Scientist: The target is an XMAP215/Dis1/CLASP TOG domain-containing protein from Mesangiospermae.

Target sequence: MSTEDEKLLKEAKKLPWEERLLHKNWKVRNDANIDLAILCDSITDPKDPRLRDFGPLFRKTVADSNAPVQEKALDALIAFLRAADADAGRYAKEVCDAIVAKCLTGRPKTVEKAQIAFLLWVELEATEVFLIEMEESM

Starting minibinder: MSERKKKKKPYYYIFTKLLLEHVEKKYPSGESSKESVEYLREEVKIFEEDDDKANKIIDEKIRKFFGPQ

Here is the predicted structure of the unmutated complex.
Amino acid sequence: MSTEDEKLLKEAKKLPWEERLLHKNWKVRNDANIDLAILCDSITDPKDPRLRDFGPLFRKTVADSNAPVQEKALDALIAFLRAADADAGRYAKEVCDAIVAKCLTGRPKTVEKAQIAFLLWVELEATEVFLIEMEESM
Amino acid sequence: MSERKKKKKPYYYIFTKLLLEHVEKKYPSGESSKESVEYLREEVKIFEEDDDKANKIIDEKIRKFFGPQ
Repeated sequence: MSTEDEKLLKEAKKLPWEERLLHKNWKVRNDANIDLAILCDSITDPKDPRLRDFGPLFRKTVADSNAPVQEKALDALIAFLRAADADAGRYAKEVCDAIVAKCLTGRPKTVEKAQIAFLLWVELEATEVFLIEMEESM
Repeated sequence: MSERKKKKKPYYYIFTKLLLEHVEKKYPSGESSKESVEYLREEVKIFEEDDDKANKIIDEKIRKFFGPQ
């Protein structure tokens, strides 16, 4: 990573999360998703208000056009689902629709992370209603 | 915990099958993601034909992604 990249990433960390995660520069988006995963891993209270701020963003971040960034966004989603616990289902349909639309053309590694996010939703018993809807659309 | 694993296999299969059907419908002739289609086809086939191997896949993914990294 160049010194100029290091300066850009350092300055971008001062931006609001939405702006970092949707930044025009893919390196900023990639770094933001890495940081988001770390932050979510550190959250032990599922009622932490930051989780409500992050949840709405995942339908956009998992749809990233840059494959490496998309993979990091799925890592962040997985960390978020672990932290959100009982609230994990709030965004399940929107995020799942975005994953189906965008992650299916990625690498097998990306598809596997999508499957893992889905297993977390099932583990948290947060997805049963939309699973029924998915079965019916078959 | 063991009962939760019993639920995961059917839902994992349903989700994986829906992913495959969506990709085949959207990209019927070919593939910016041929490797992902092959991966999904193989997993769906295993889950339909070989319960023991399907259970091992679920157990391994649980260990890999729910355990310490």

Every structure and binding outcome we discuss is a computational prediction, not a measurement.

What does the first round's replacement, R4A in the binder's first helix, do?

Colleague: Computed binding is about the same. R4 forms a salt bridge with the target's E123, while alanine makes no lasting contact. The bridge may be dispensable because the binder's K8 also pairs with E123. The starting design remains the template, our best design so far.

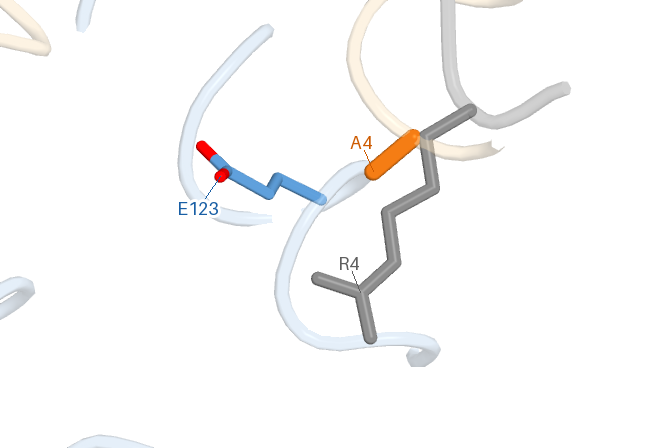
R4A beside target E123, with the old side chain gray, the new one orange and the target blue. These views use one predicted model apiece and draw its polar contacts as dashes; only those that persist from model to model count as bonds in the text.

Scientist: What about K61L, in the third helix?

Colleague: It is predicted to impair binding severely, so K61 stays. Lysine pairs with the target's E112 and rests against its I116. Leucine cannot complement that acidic residue, which may be why the model no longer places the binder reliably.

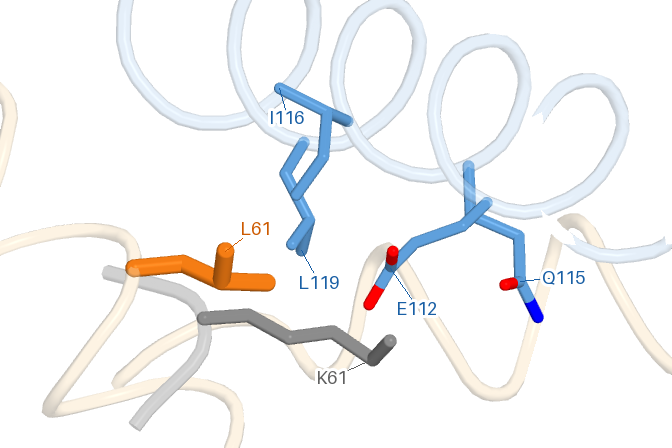
K61L laid onto the template's pose, near target E112, Q115, I116 and L119.

Scientist: And E35M, in the second helix?

Colleague: That ranks far lower and is dropped. E35 lies against the target's P108, and with methionine the binding arrangement becomes uncertain. That contact alone doesn't explain so large a loss.

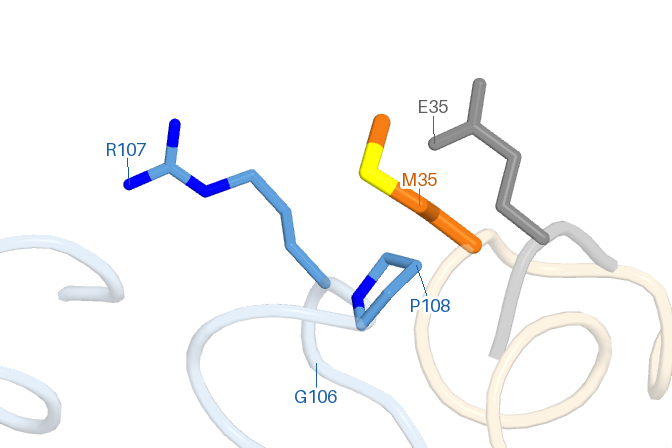
E35M laid onto the template's pose, near target G106, R107 and P108.

Scientist: How does Y39F fare, one turn along that helix?

Colleague: Computed binding goes down, so Y39 stays. Its ring touches the target's P108, V111 and Q115, and it hydrogen-bonds to Q115. Phenylalanine lacks only the hydroxyl, yet gives no dependable complex, suggesting that this bond matters.

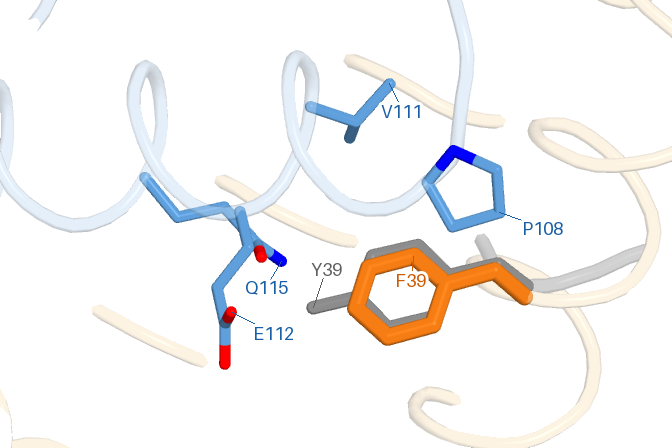
Y39F with target P108, V111, E112 and Q115.

Scientist: What happens with Y11A, in the first helix?

Colleague: It is predicted to bind more tightly and becomes the template. Tyrosine touches the target's V122 and L131 and hydrogen-bonds to its E128. Alanine keeps only V122 in this structure. Lost contacts don't explain a gain, but a small, helix-favoring residue may let the helix settle more comfortably.

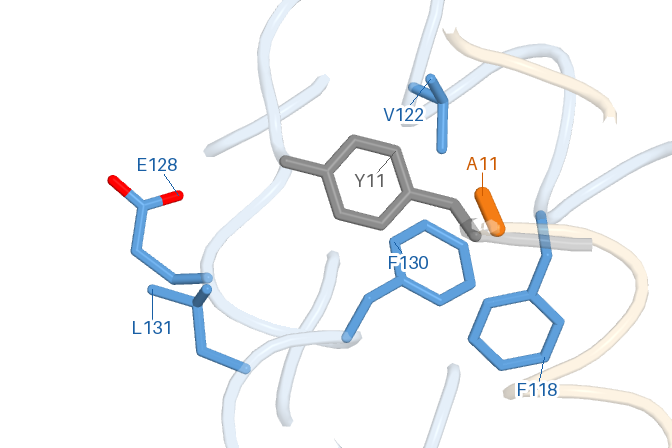
Y11A with target V122, E128 and L131 among its neighbors.

Scientist: Suppose Y12S and L19S in the first helix come together with S36D in the second?

Colleague: That variant is far less likely to bind, by the model, and is set aside. In the template, Y12 hydrogen-bonds to target Q115 and touches target L119, L19 meets target V100, and S36 bonds to the backbone of target R107. The variant has no trustworthy placement. The serines remove nonpolar surface and aspartate adds a charge, but the blame cannot be divided.

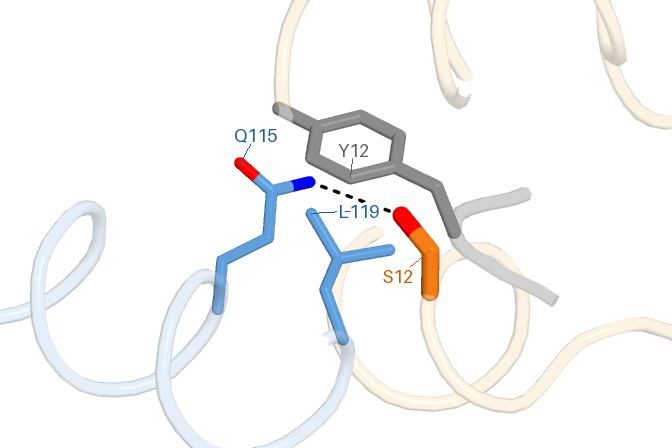
Y12S with target Q115 and L119.

Scientist: Back at binder position 39, what does Y39S do?

Colleague: Computed binding falls sharply, and the template keeps Y39. Serine has a hydroxyl, but is probably too short to reach the target's Q115 or cover its P108 and V111, and the binder's position is again uncertain. Together with Y39F, this suggests that both ring and hydroxyl contribute.

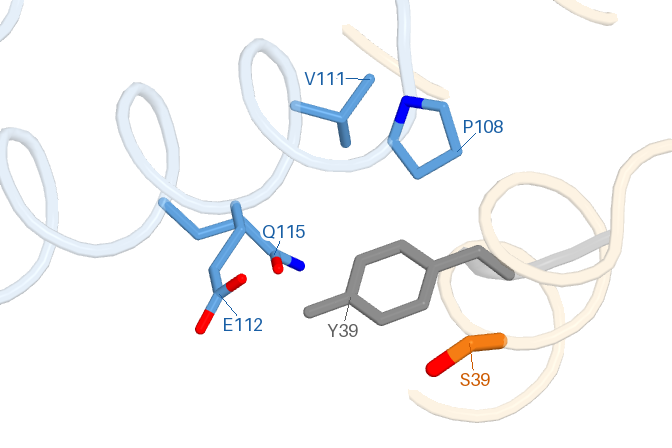
Y39S with target P108, V111, E112 and Q115.

Scientist: And L18W, in the first helix?

Colleague: It is predicted to improve binding greatly, and joins Y11A in the template. Leucine touches only the target's V100, whereas tryptophan also reaches its C96, F130 and M134. The broad ring seems to fill a hydrophobic patch that leucine leaves partly empty. Elsewhere, binder K7 gains a salt bridge with target E125, while binder L19 and H22 lose some contacts.

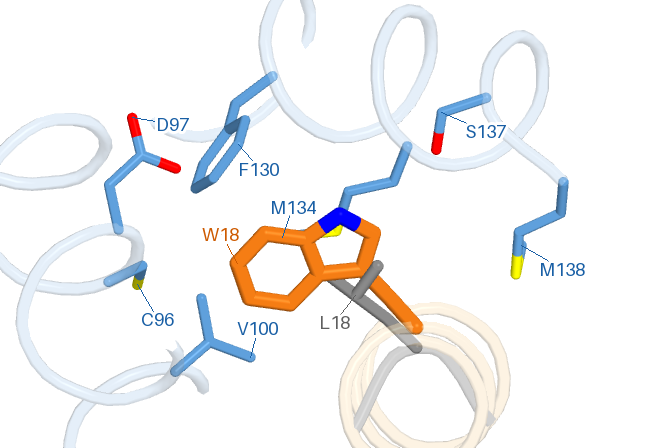
L18W with target residues including C96, V100, F130 and M134.

Scientist: What does F65A do in the third helix?

Colleague: It ranks far lower, so the template is unchanged. The backbone bond to target R82 survives, but alanine trades the ring's contacts with target E112 and I116 for target L120. The binder's distant R4 and K7 also lose their salt bridges, so the effect may extend across the interface.

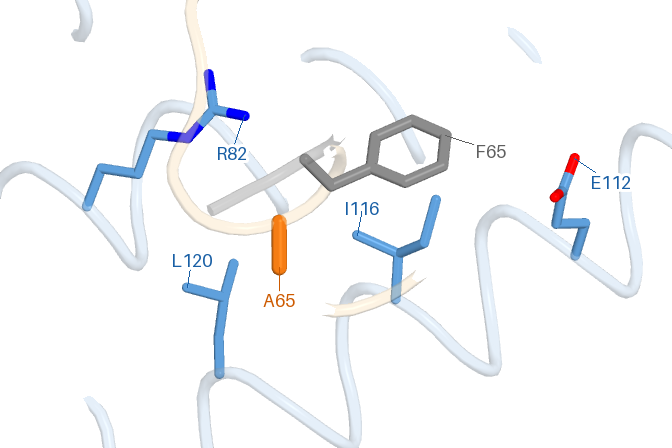
F65A with target R82, E112, I116 and L120.

Scientist: And F66W, next door?

Colleague: It is predicted to bind much more weakly, so F66 stays. Phenylalanine nestles among the target's I116, L119, L120 and E123, while tryptophan retains only L120. The larger ring probably fits this site poorly.

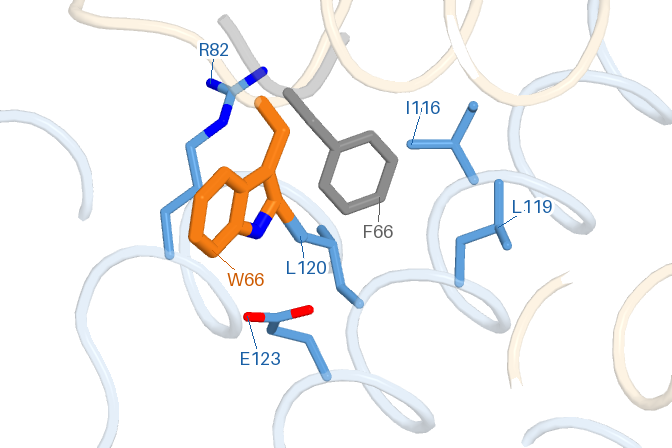
F66W with target R82, I116, L119, L120 and E123.

Scientist: Returning to the first helix, how does A11V compare?

Colleague: Computed binding drops steeply, and A11 is kept. Alanine touches target L131 in the current template, and valine adds target V122. However, binder I14 loses target L131, and binder F15 loses target C96 and A114. Valine branches close to the backbone and favors helices less, so it may disturb its neighbors. Alanine outranks both larger residues tried here.

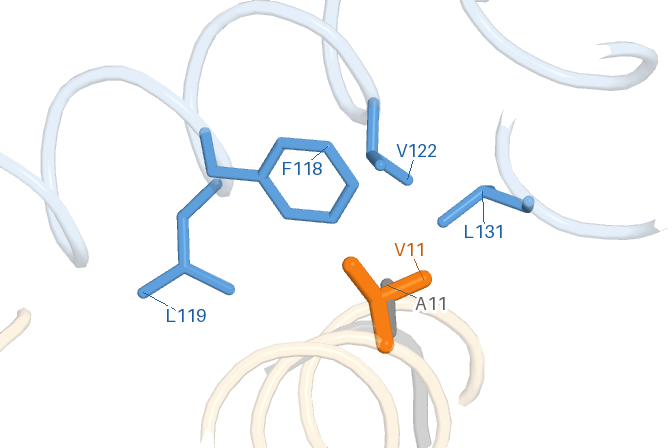
A11V with target F118, L119, V122 and L131.

Scientist: What about V23A, further along that helix?

Colleague: It ranks higher and becomes the template. Both residues only graze the target's L104. Binder S36 gains a hydrogen bond to the backbone of that leucine, while binder K26 loses one to the backbone of target A101. This exchange doesn't clearly explain the gain, though alanine's preference for helices may help.

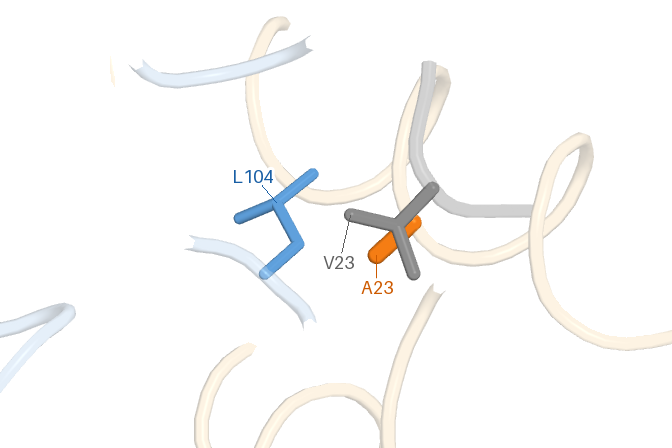
V23A beside target L104.

Scientist: And S32A, in the loop after the first helix?

Colleague: Predicted binding is essentially unchanged, so the template keeps S32. Either residue sits against the target's L104, suggesting that the serine hydroxyl adds little.

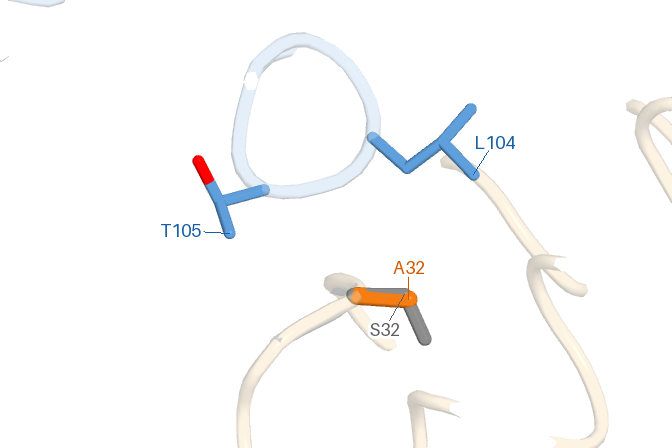
S32A beside target L104 and T105.

Scientist: What comes of combining Y12M and F15Y in the first helix with S32M in the loop?

Colleague: The combination is predicted to impair binding and is not kept. M12 still touches the target's Q115 and L119 but loses the hydrogen bond to Q115. Y15 retains target Q115, F118 and M134 but loses target C96 and A114. M32, like serine, meets target L104. The missing bond or a new hydroxyl in a largely nonpolar site could be responsible, but this round cannot separate the replacements.

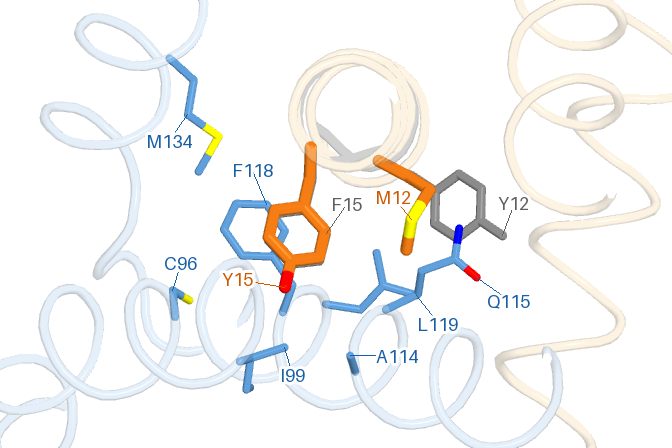
F15Y and Y12M with target residues including C96, A114, Q115, F118 and L119.

Scientist: How does K17F, in the first helix, turn out?

Colleague: By the model, it is much less likely to bind, so K17 stays. Lysine leans on the target's M138. An aromatic ring might seem a suitable partner for methionine, but no reliable complex emerges, and the contacts don't tell us why.

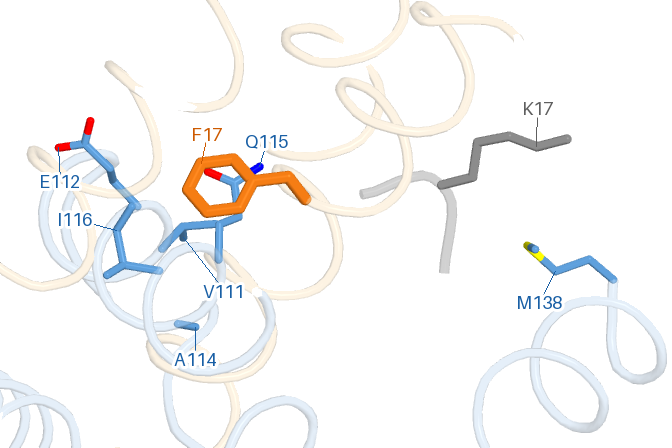
K17F laid onto the template's pose, with target residues including Q115 and M138.

Scientist: And P10R in the first helix, together with S32A in the loop and F65A in the third helix?

Colleague: Computed binding goes up, and all three enter the template. Proline has no stable target contact, whereas R10 forms a salt bridge with target E135. Removing proline may also steady the helix. A32 still touches target L104. A65 keeps its backbone bond to target R82 and shifts from target I116 to L120, while binder K64 picks up I116 and R82.

On earlier templates, S32A alone is neutral and F65A alone ranks far lower. That makes P10R a plausible contributor, but it is never tested alone, and the replacements may depend on each other.

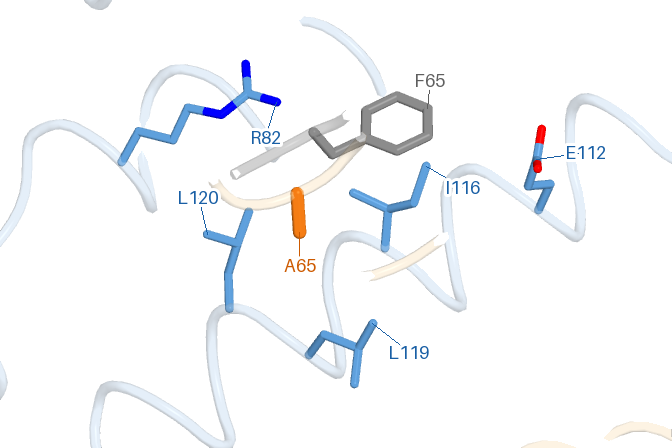
F65A with target R82, E112, I116, L119 and L120.

Scientist: Which design ranks highest overall?

Colleague: This last template, which carries P10R, Y11A, L18W, V23A, S32A and F65A. It is predicted to bind far more tightly than the starting design.

Final sequence: MSERKKKKKRAYYIFTKWLLEHAEKKYPSGEASKESVEYLREEVKIFEEDDDKANKIIDEKIRKAFGPQ

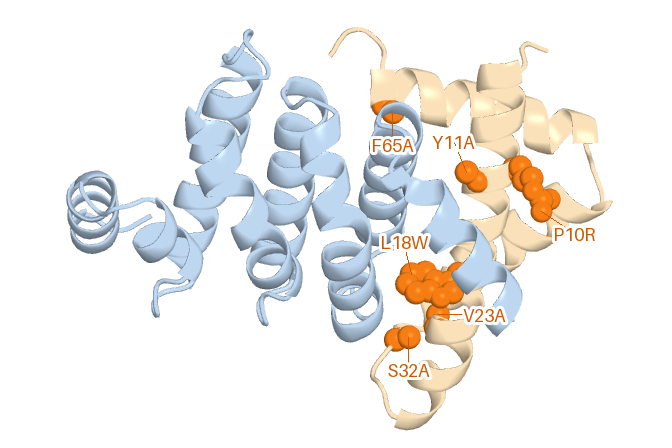
The final complex, with the target pale blue, the binder pale orange and the side chains that differ from the start as orange spheres.

Scientist: So what does this target want from a binder?

Colleague: The predictions favor aromatic side chains matched to each hydrophobic site. The binder's W18 and F15 cover the target's patch around C96, V100, F118 and M134, with tryptophan at 18 giving the clearest gain from a single replacement. Against the target's L119 and L120, phenylalanine at binder position 66 is preferred to tryptophan.

They also favor specific polar partners. The target's Q115 hydrogen-bonds with the binder's Y12, T16, Y39 and E43, of which only Y39 is tested alone. The acidic target residues E112, E123 and E135 are met by lysines and arginines, among which binder K61 appears important and R4 dispensable. Alanine is the preferred residue of those tried at binder positions 11 and 23.

The predictions argue against valine at binder position 11, removing the ring or hydroxyl of Y39, and the hydrophobic replacements tried at K17, E35 and K61. Alanine at 65 is supported only in the combination that includes R10 and A32.